The starting design was a nanobody directed at a putative endonuclease from Pseudomonadota.

Target sequence: MSKQRPEPTSLTNTVTPPAPGSAADWTVYIIRCSDQSLYTGISTDAERRFDEHHETHLRQGNKGAKYFYGRAPVTIVYREQHSSRSAASKREAAIKKLSRSKKLQLIASGK

Starting nanobody: DVQLVESGGGLVQPGGSLRLSCAASESISSIYLLAWYRQGPGEQRELVAVINSKGHTSYADSVKGRFTISRDNAKNMVYLLMSNLRPEDTAVYYCNRPSREPWGQGTQVTVSS

Residues are numbered sequentially along each chain, not by an antibody scheme. All structures and outcomes here were computed, and no affinity was measured.

The nanobody lay across a target helix bearing E47, R48, F50, D51, H54 and E55. In CDR1, Y32 rested against the target's E47, R48 and D51, and L33 against F50, D51 and H54. CDR2 supplied hydrogen bonds from N52, H56 and S58 to the same helix, while V50 met the target's H54. In CDR3, R97 paired with the target's E47, P98 covered F50, and S99 hydrogen-bonded to R79 on a neighbouring strand. Framework residue L47 touched the target's V74.

## Trial 1: R97→K

R97→K in CDR3 scored level with the starting design, which remained the running best. Lysine kept the salt bridge to the target's E47 and also lay against that residue. Either positive side chain apparently served beside this acid.

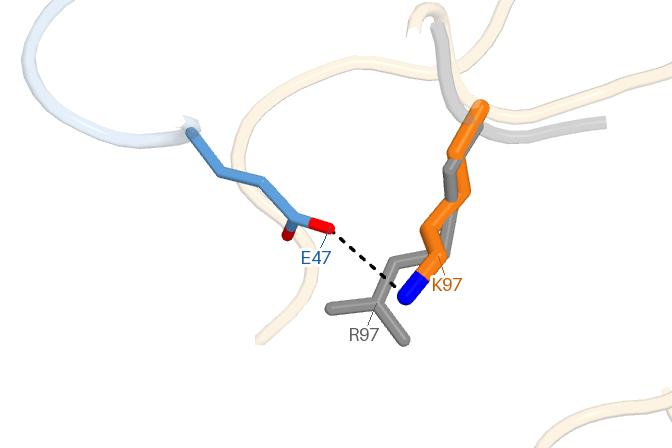
R97→K beside the target's E47, with the old side chain gray, the new one orange and target residues blue. Here and below, any dashes link polar atoms that lie close in one sampled model; the text counts only contacts that most of the models share.

## Trial 2: N52→R

With N52→R in CDR2, the design scored far below the running best. Asparagine had hydrogen-bonded to the target's D51 and E55, whereas the arginine variant could not be placed reliably. A positive charge might seem ideal beside two acids, but arginine was probably too long for the space asparagine filled.

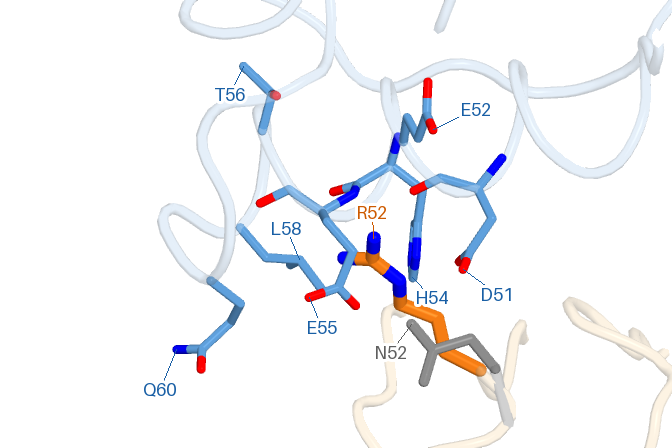
N52→R laid onto the earlier pose, near the target's D51, H54 and E55.

## Trial 3: P98→A

The CDR3 replacement P98→A fell far below the running best. Proline had covered the target's F50, and with alanine no dependable binding arrangement emerged. A proline ring both stiffens a loop and sits well against an aromatic ring, so either property may have been missed.

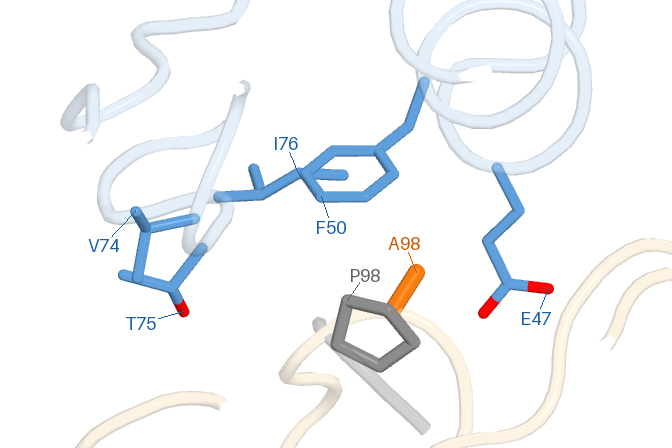
P98→A near the target's F50, T75 and I76.

## Trial 4: S99→W

S99→W, also in CDR3, scored far below the running best. Serine had hydrogen-bonded to the target's R79, but the tryptophan variant's position on the target was uncertain. The large, rigid indole may not have fitted between helix and strand.

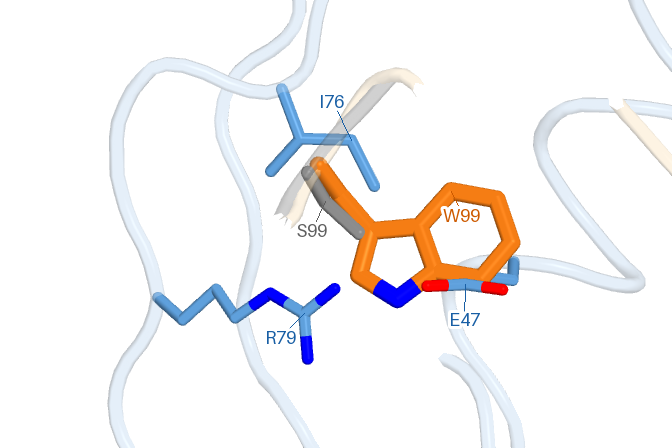
S99→W laid onto the earlier pose, among the target's E47, I76 and R79.

## Trial 5: L33→I + T57→I

Together, L33→I in CDR1 and T57→I in CDR2 scored above the starting design, and both were carried forward in the new running best. Like leucine, I33 lay against the target's F50, D51 and H54, while position 57 only grazed the target's L58 before and after. These unchanged contacts did not explain the gain, and neither replacement could be credited alone.

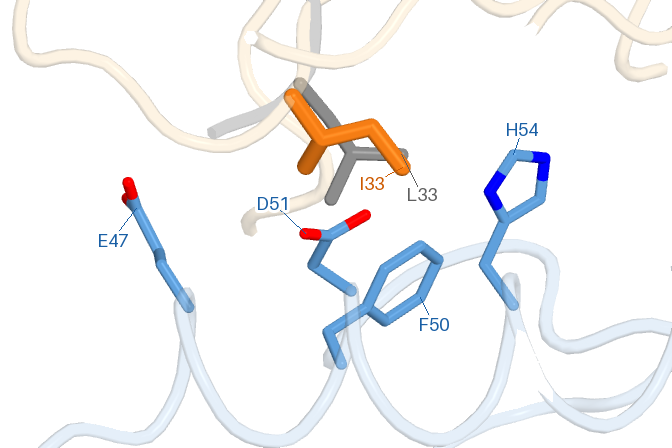
L33→I against the target's F50, D51 and H54.

## Trial 6: Y32→R + N52→R

Combining Y32→R in CDR1 with N52→R put the design far below the running best. The binder's R32 gave up tyrosine's contact with the target's E47 but formed a salt bridge to D51. Its R52 bridged to the target's D51 and E55 and hydrogen-bonded to H54. Meanwhile the binder's H56 lost the target's E55 and bonded to Q60 instead. New salt bridges thus did not guarantee a better design, and N52→R had already been damaging alone.

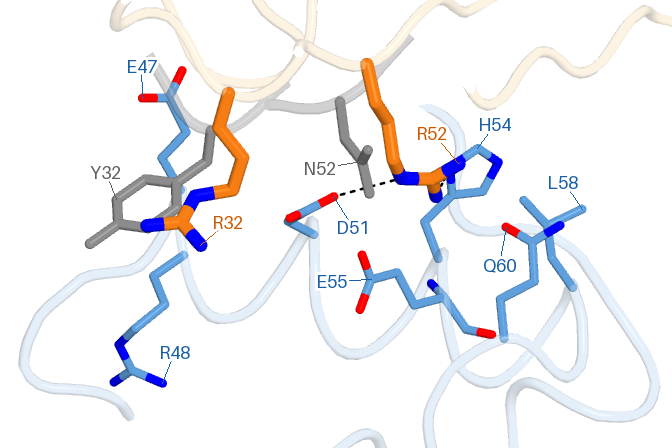
Y32→R + N52→R facing the target's R48, D51, H54 and E55.

## Trial 7: P98→N

P98→N scored far below the running best. Proline had met the target's F50 and shared a backbone hydrogen bond with I76. Asparagine still reached F50 and made hydrogen bonds with T75, I76 and R79, but the nanobody shifted, and its V50 lost the target's H54. Since alanine had also fared badly, proline's rigid shape probably mattered more than extra polar contacts.

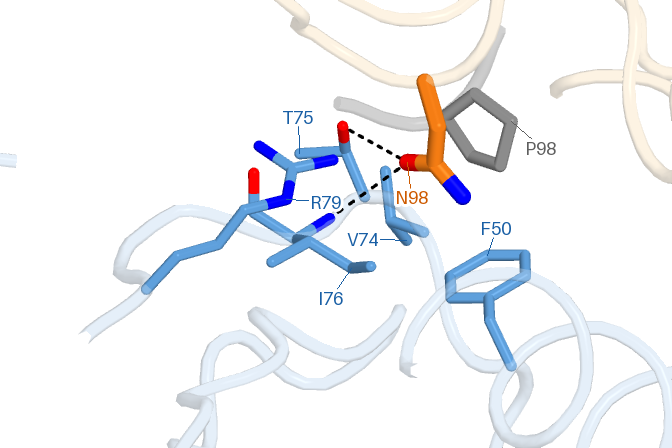
P98→N beside the target's F50, T75, I76 and R79.

## Trial 8: I33→L + S99→E

The pair I33→L + S99→E came in far below the running best. I33 had lain on the helix, and S99 had only brushed the target's E47, T75, I76 and R79; the variant had no trustworthy placement. Leucine had been tolerated in the starting design, so suspicion fell on an acid placed near the target's E47, though the pair did not separate the two effects.

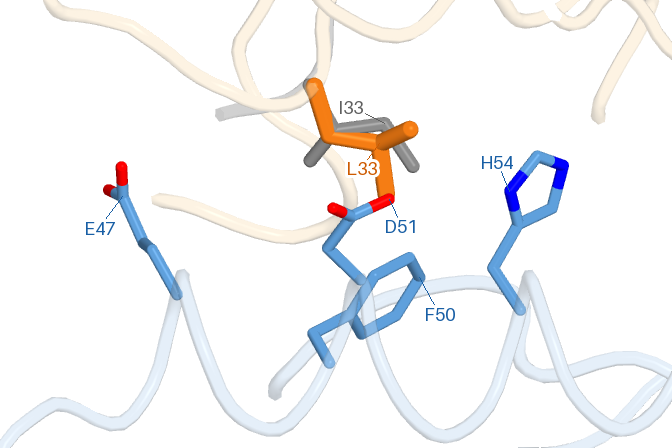
I33→L laid onto the earlier pose, by the target's F50, D51 and H54.

## Trial 9: N52→D

N52→D left the design far below the running best. Asparagine's hydrogen bonds to the target's D51 and E55 gave way to a complex that could not be modelled with confidence. Aspartate is nearly the same size, but it lacks the amide's hydrogen-bond donor and probably repelled both acids.

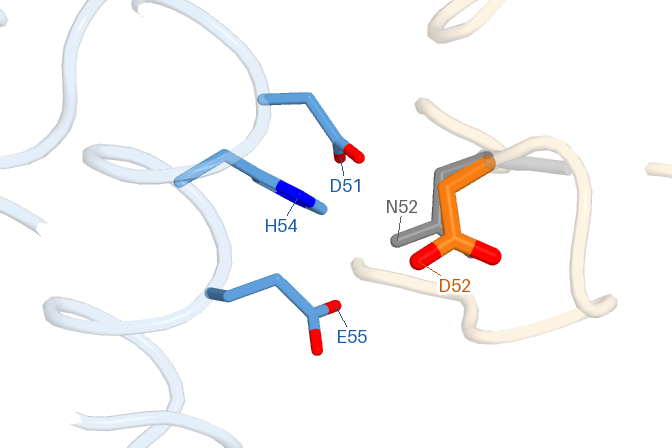
N52→D laid onto the earlier pose, facing the target's D51, H54 and E55.

## Trial 10: S99→D

On its own, S99→D scored far below the running best. Serine's light contacts with the target's E47, T75, I76 and R79 were replaced by no reliable arrangement at all. This strengthened the inference that a negative charge was unwelcome near E47, despite the nearby positive R79.

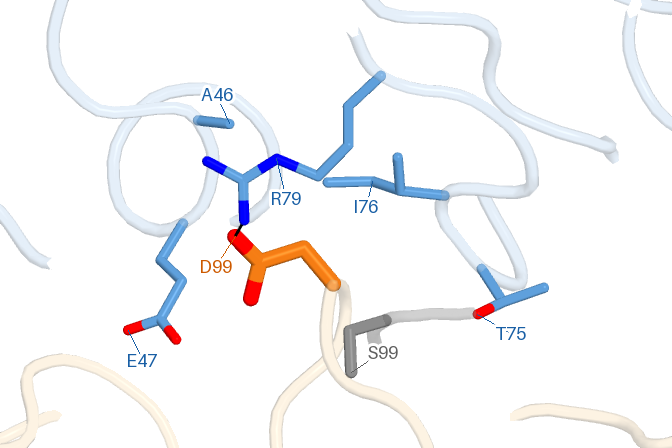
S99→D among the target's E47, T75, I76 and R79.

## Trial 11: I33→N

The CDR1 replacement I33→N dropped the design far below the running best. Isoleucine's packing against the target's F50, D51 and H54 was exchanged for a hydrogen bond to the backbone of E47. The nanobody moved, its Y32 and N52 lost contacts with the target's D51, and its L47 left V74. A nonpolar side chain at position 33 seemed to help seat the wider interface.

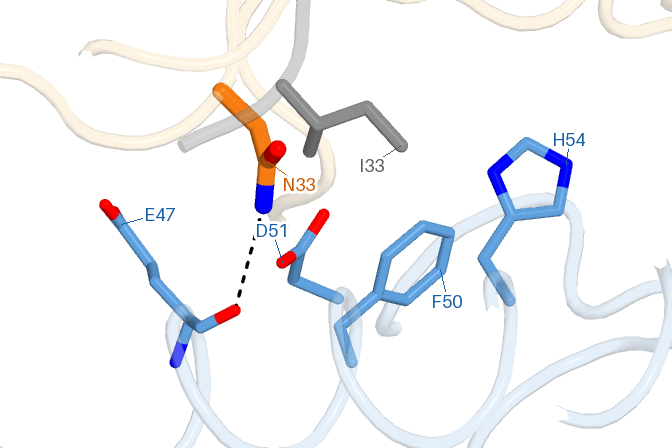
I33→N near the target's E47, F50, D51 and H54.

## Trial 12: Y32→K

Y32→K scored above the running best and took its place. Tyrosine had rested on the target's E47, R48 and D51, whereas lysine only skimmed E55, and the nanobody settled into a different pose. Its I33 exchanged the target's F50 for E55, and its N52 left D51 and gained L58. Framework residue E46 formed a salt bridge with the target's R32. The benefit probably came from this reseating, since lysine itself touched so little.

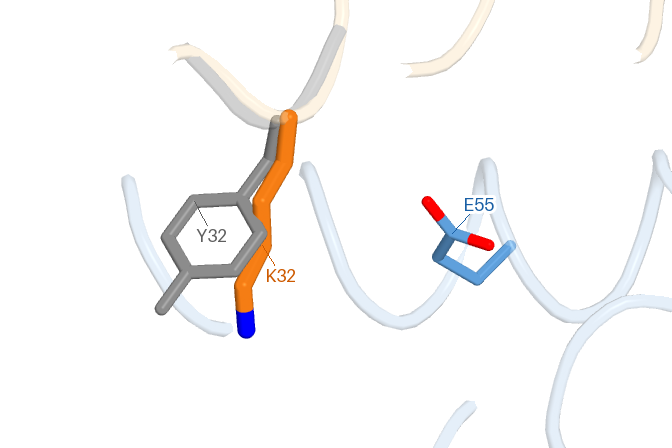
Y32→K near the target's E55, with the old binder laid onto the new pose.

## Trial 13: K32→R

Although it kept the charge, K32→R scored far below the running best. Where lysine had stood almost clear of the target, arginine leaned on its R48 and D51, much as tyrosine had. The pose shifted, the binder's I33 returned to the target's F50, and the salt bridge from framework E46 to the target's R32 disappeared. Positive charge alone therefore seemed not to explain lysine's advantage.

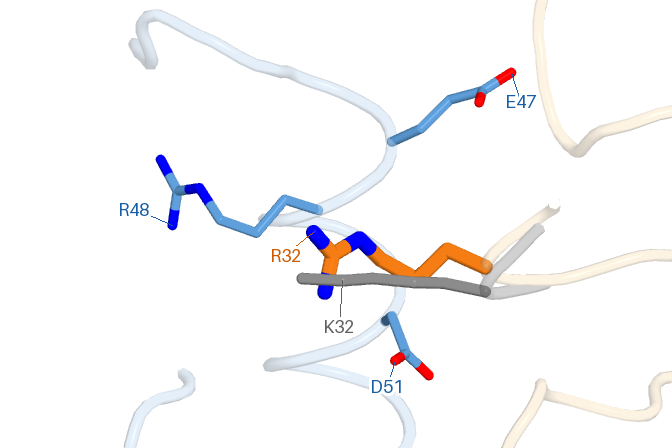
K32→R near the target's E47, R48 and D51, with the old binder laid onto the new pose.

## Trial 14: K32→R + I57→L

K32→R + I57→L likewise finished far below the running best. Arginine lay against the target's E47, R48 and D51, while leucine, like isoleucine, made only glancing contact with L58. The nanobody shifted, and its Q44 and E46 both lost the target's R32. Because arginine alone had caused a similar drop, little could be learned about L57.

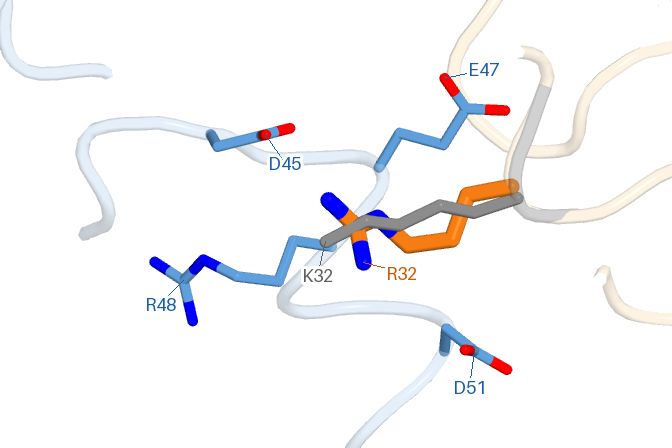
K32→R by the target's E47, R48 and D51, with the old binder laid onto the new pose.

## Trial 15: V50→F + S58→V

Two CDR2 replacements, V50→F + S58→V, scored far below the running best. Phenylalanine kept valine's contact with the target's H54, while V58 traded serine's hydrogen bond to H57 for contact with L58. The pose changed, again breaking the salt bridge between framework E46 and the target's R32. Added bulk, the lost hydroxyl or both could have been responsible.

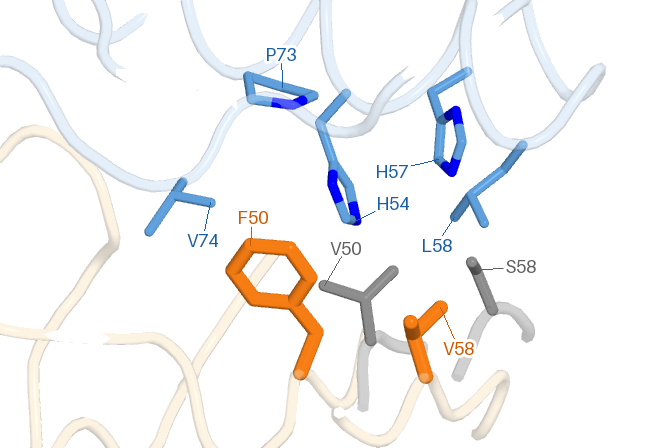
V50→F + S58→V beside the target's H54, H57 and L58.

## Trial 16: S99→L

S99→L lifted the design above the running best and was carried forward. In this pose serine already met the target's F50 and I76; leucine kept both and added E47 and T75. An uncharged side chain of moderate size plausibly filled this partly nonpolar patch without tryptophan's bulk or an acid's repulsion, although those had been tried in the earlier pose.

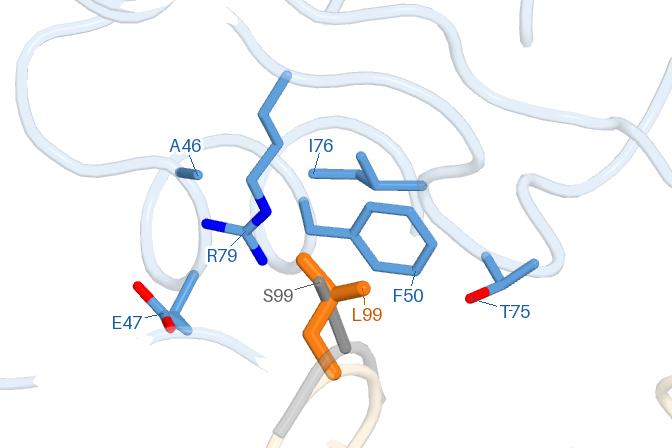
S99→L against the target's E47, F50, T75 and I76.

## Trial 17: K32→Y

Restoring tyrosine with K32→Y sent the design far below the running best. Lysine had just brushed the target's E55, and the tyrosine variant could not be positioned with any certainty. Tyrosine had been tolerated alongside S99, so it may have favored the original pose while L99 suited the shifted one.

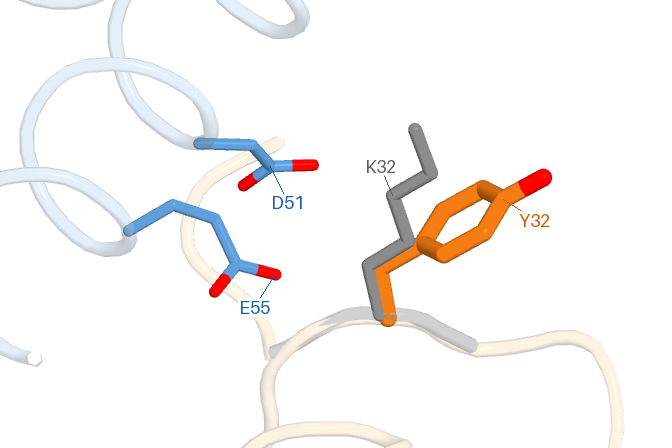
K32→Y laid onto the earlier pose, near the target's D51 and E55.

## Trial 18: R100→N

R100→N in CDR3 scored below the running best. Arginine had lain along the target's E47 and formed a salt bridge with D51. Asparagine instead met the target's I76 and V77 and made a backbone hydrogen bond with I76. These strand contacts apparently did not make up for the lost charge pairing.

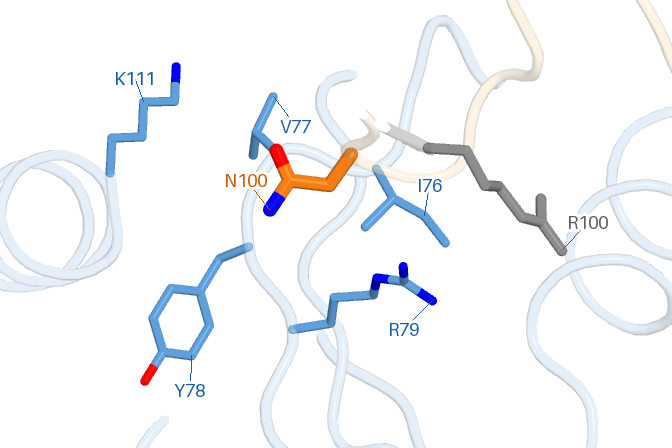
R100→N near the target's I76 and V77, with the old binder laid onto the new pose.

## What the predictions favor

The best design overall came from trial 16 and carried Y32→K + L33→I + T57→I + S99→L. It scored far above the starting design, and its interface was predicted with confidence.

Final nanobody: DVQLVESGGGLVQPGGSLRLSCAASESISSIKILAWYRQGPGEQRELVAVINSKGHISYADSVKGRFTISRDNAKNMVYLLMSNLRPEDTAVYYCNRPLREPWGQGTQVTVSS

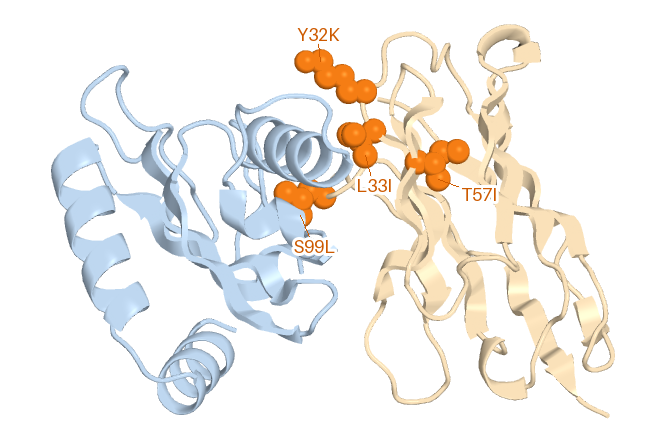
The final complex, with the target pale blue, the binder pale orange and side chains that differ from the start as orange spheres.

The predictions favored nonpolar cover for the target's helix and adjoining strand: isoleucine at binder position 33 against D51, H54 and E55, proline at 98 against F50 and H54, and leucine at 99 against F50, T75 and I76. The binder's V50 and L47 added contacts with the target's H54 and V74.

Around these, the favored polar contacts ran from the binder's neutral N52 to the target's E55, from H56 to Q60, from S58 to H57, and from the positive R100 to D51. Lysine at binder position 32 touched little, but accompanied the pose in which framework residues Q44, R45 and E46 engaged the target's R32.

The predictions disfavored acids at binder positions 52 and 99, arginine at 52, tryptophan at 99, asparagine at 33 or 100, and both replacements tried for P98. Once the pose had shifted, arginine and tyrosine at 32 were also costly. On this acid-rich helix, side chains that fitted the pose were favored over those that merely added salt bridges or hydrogen bonds.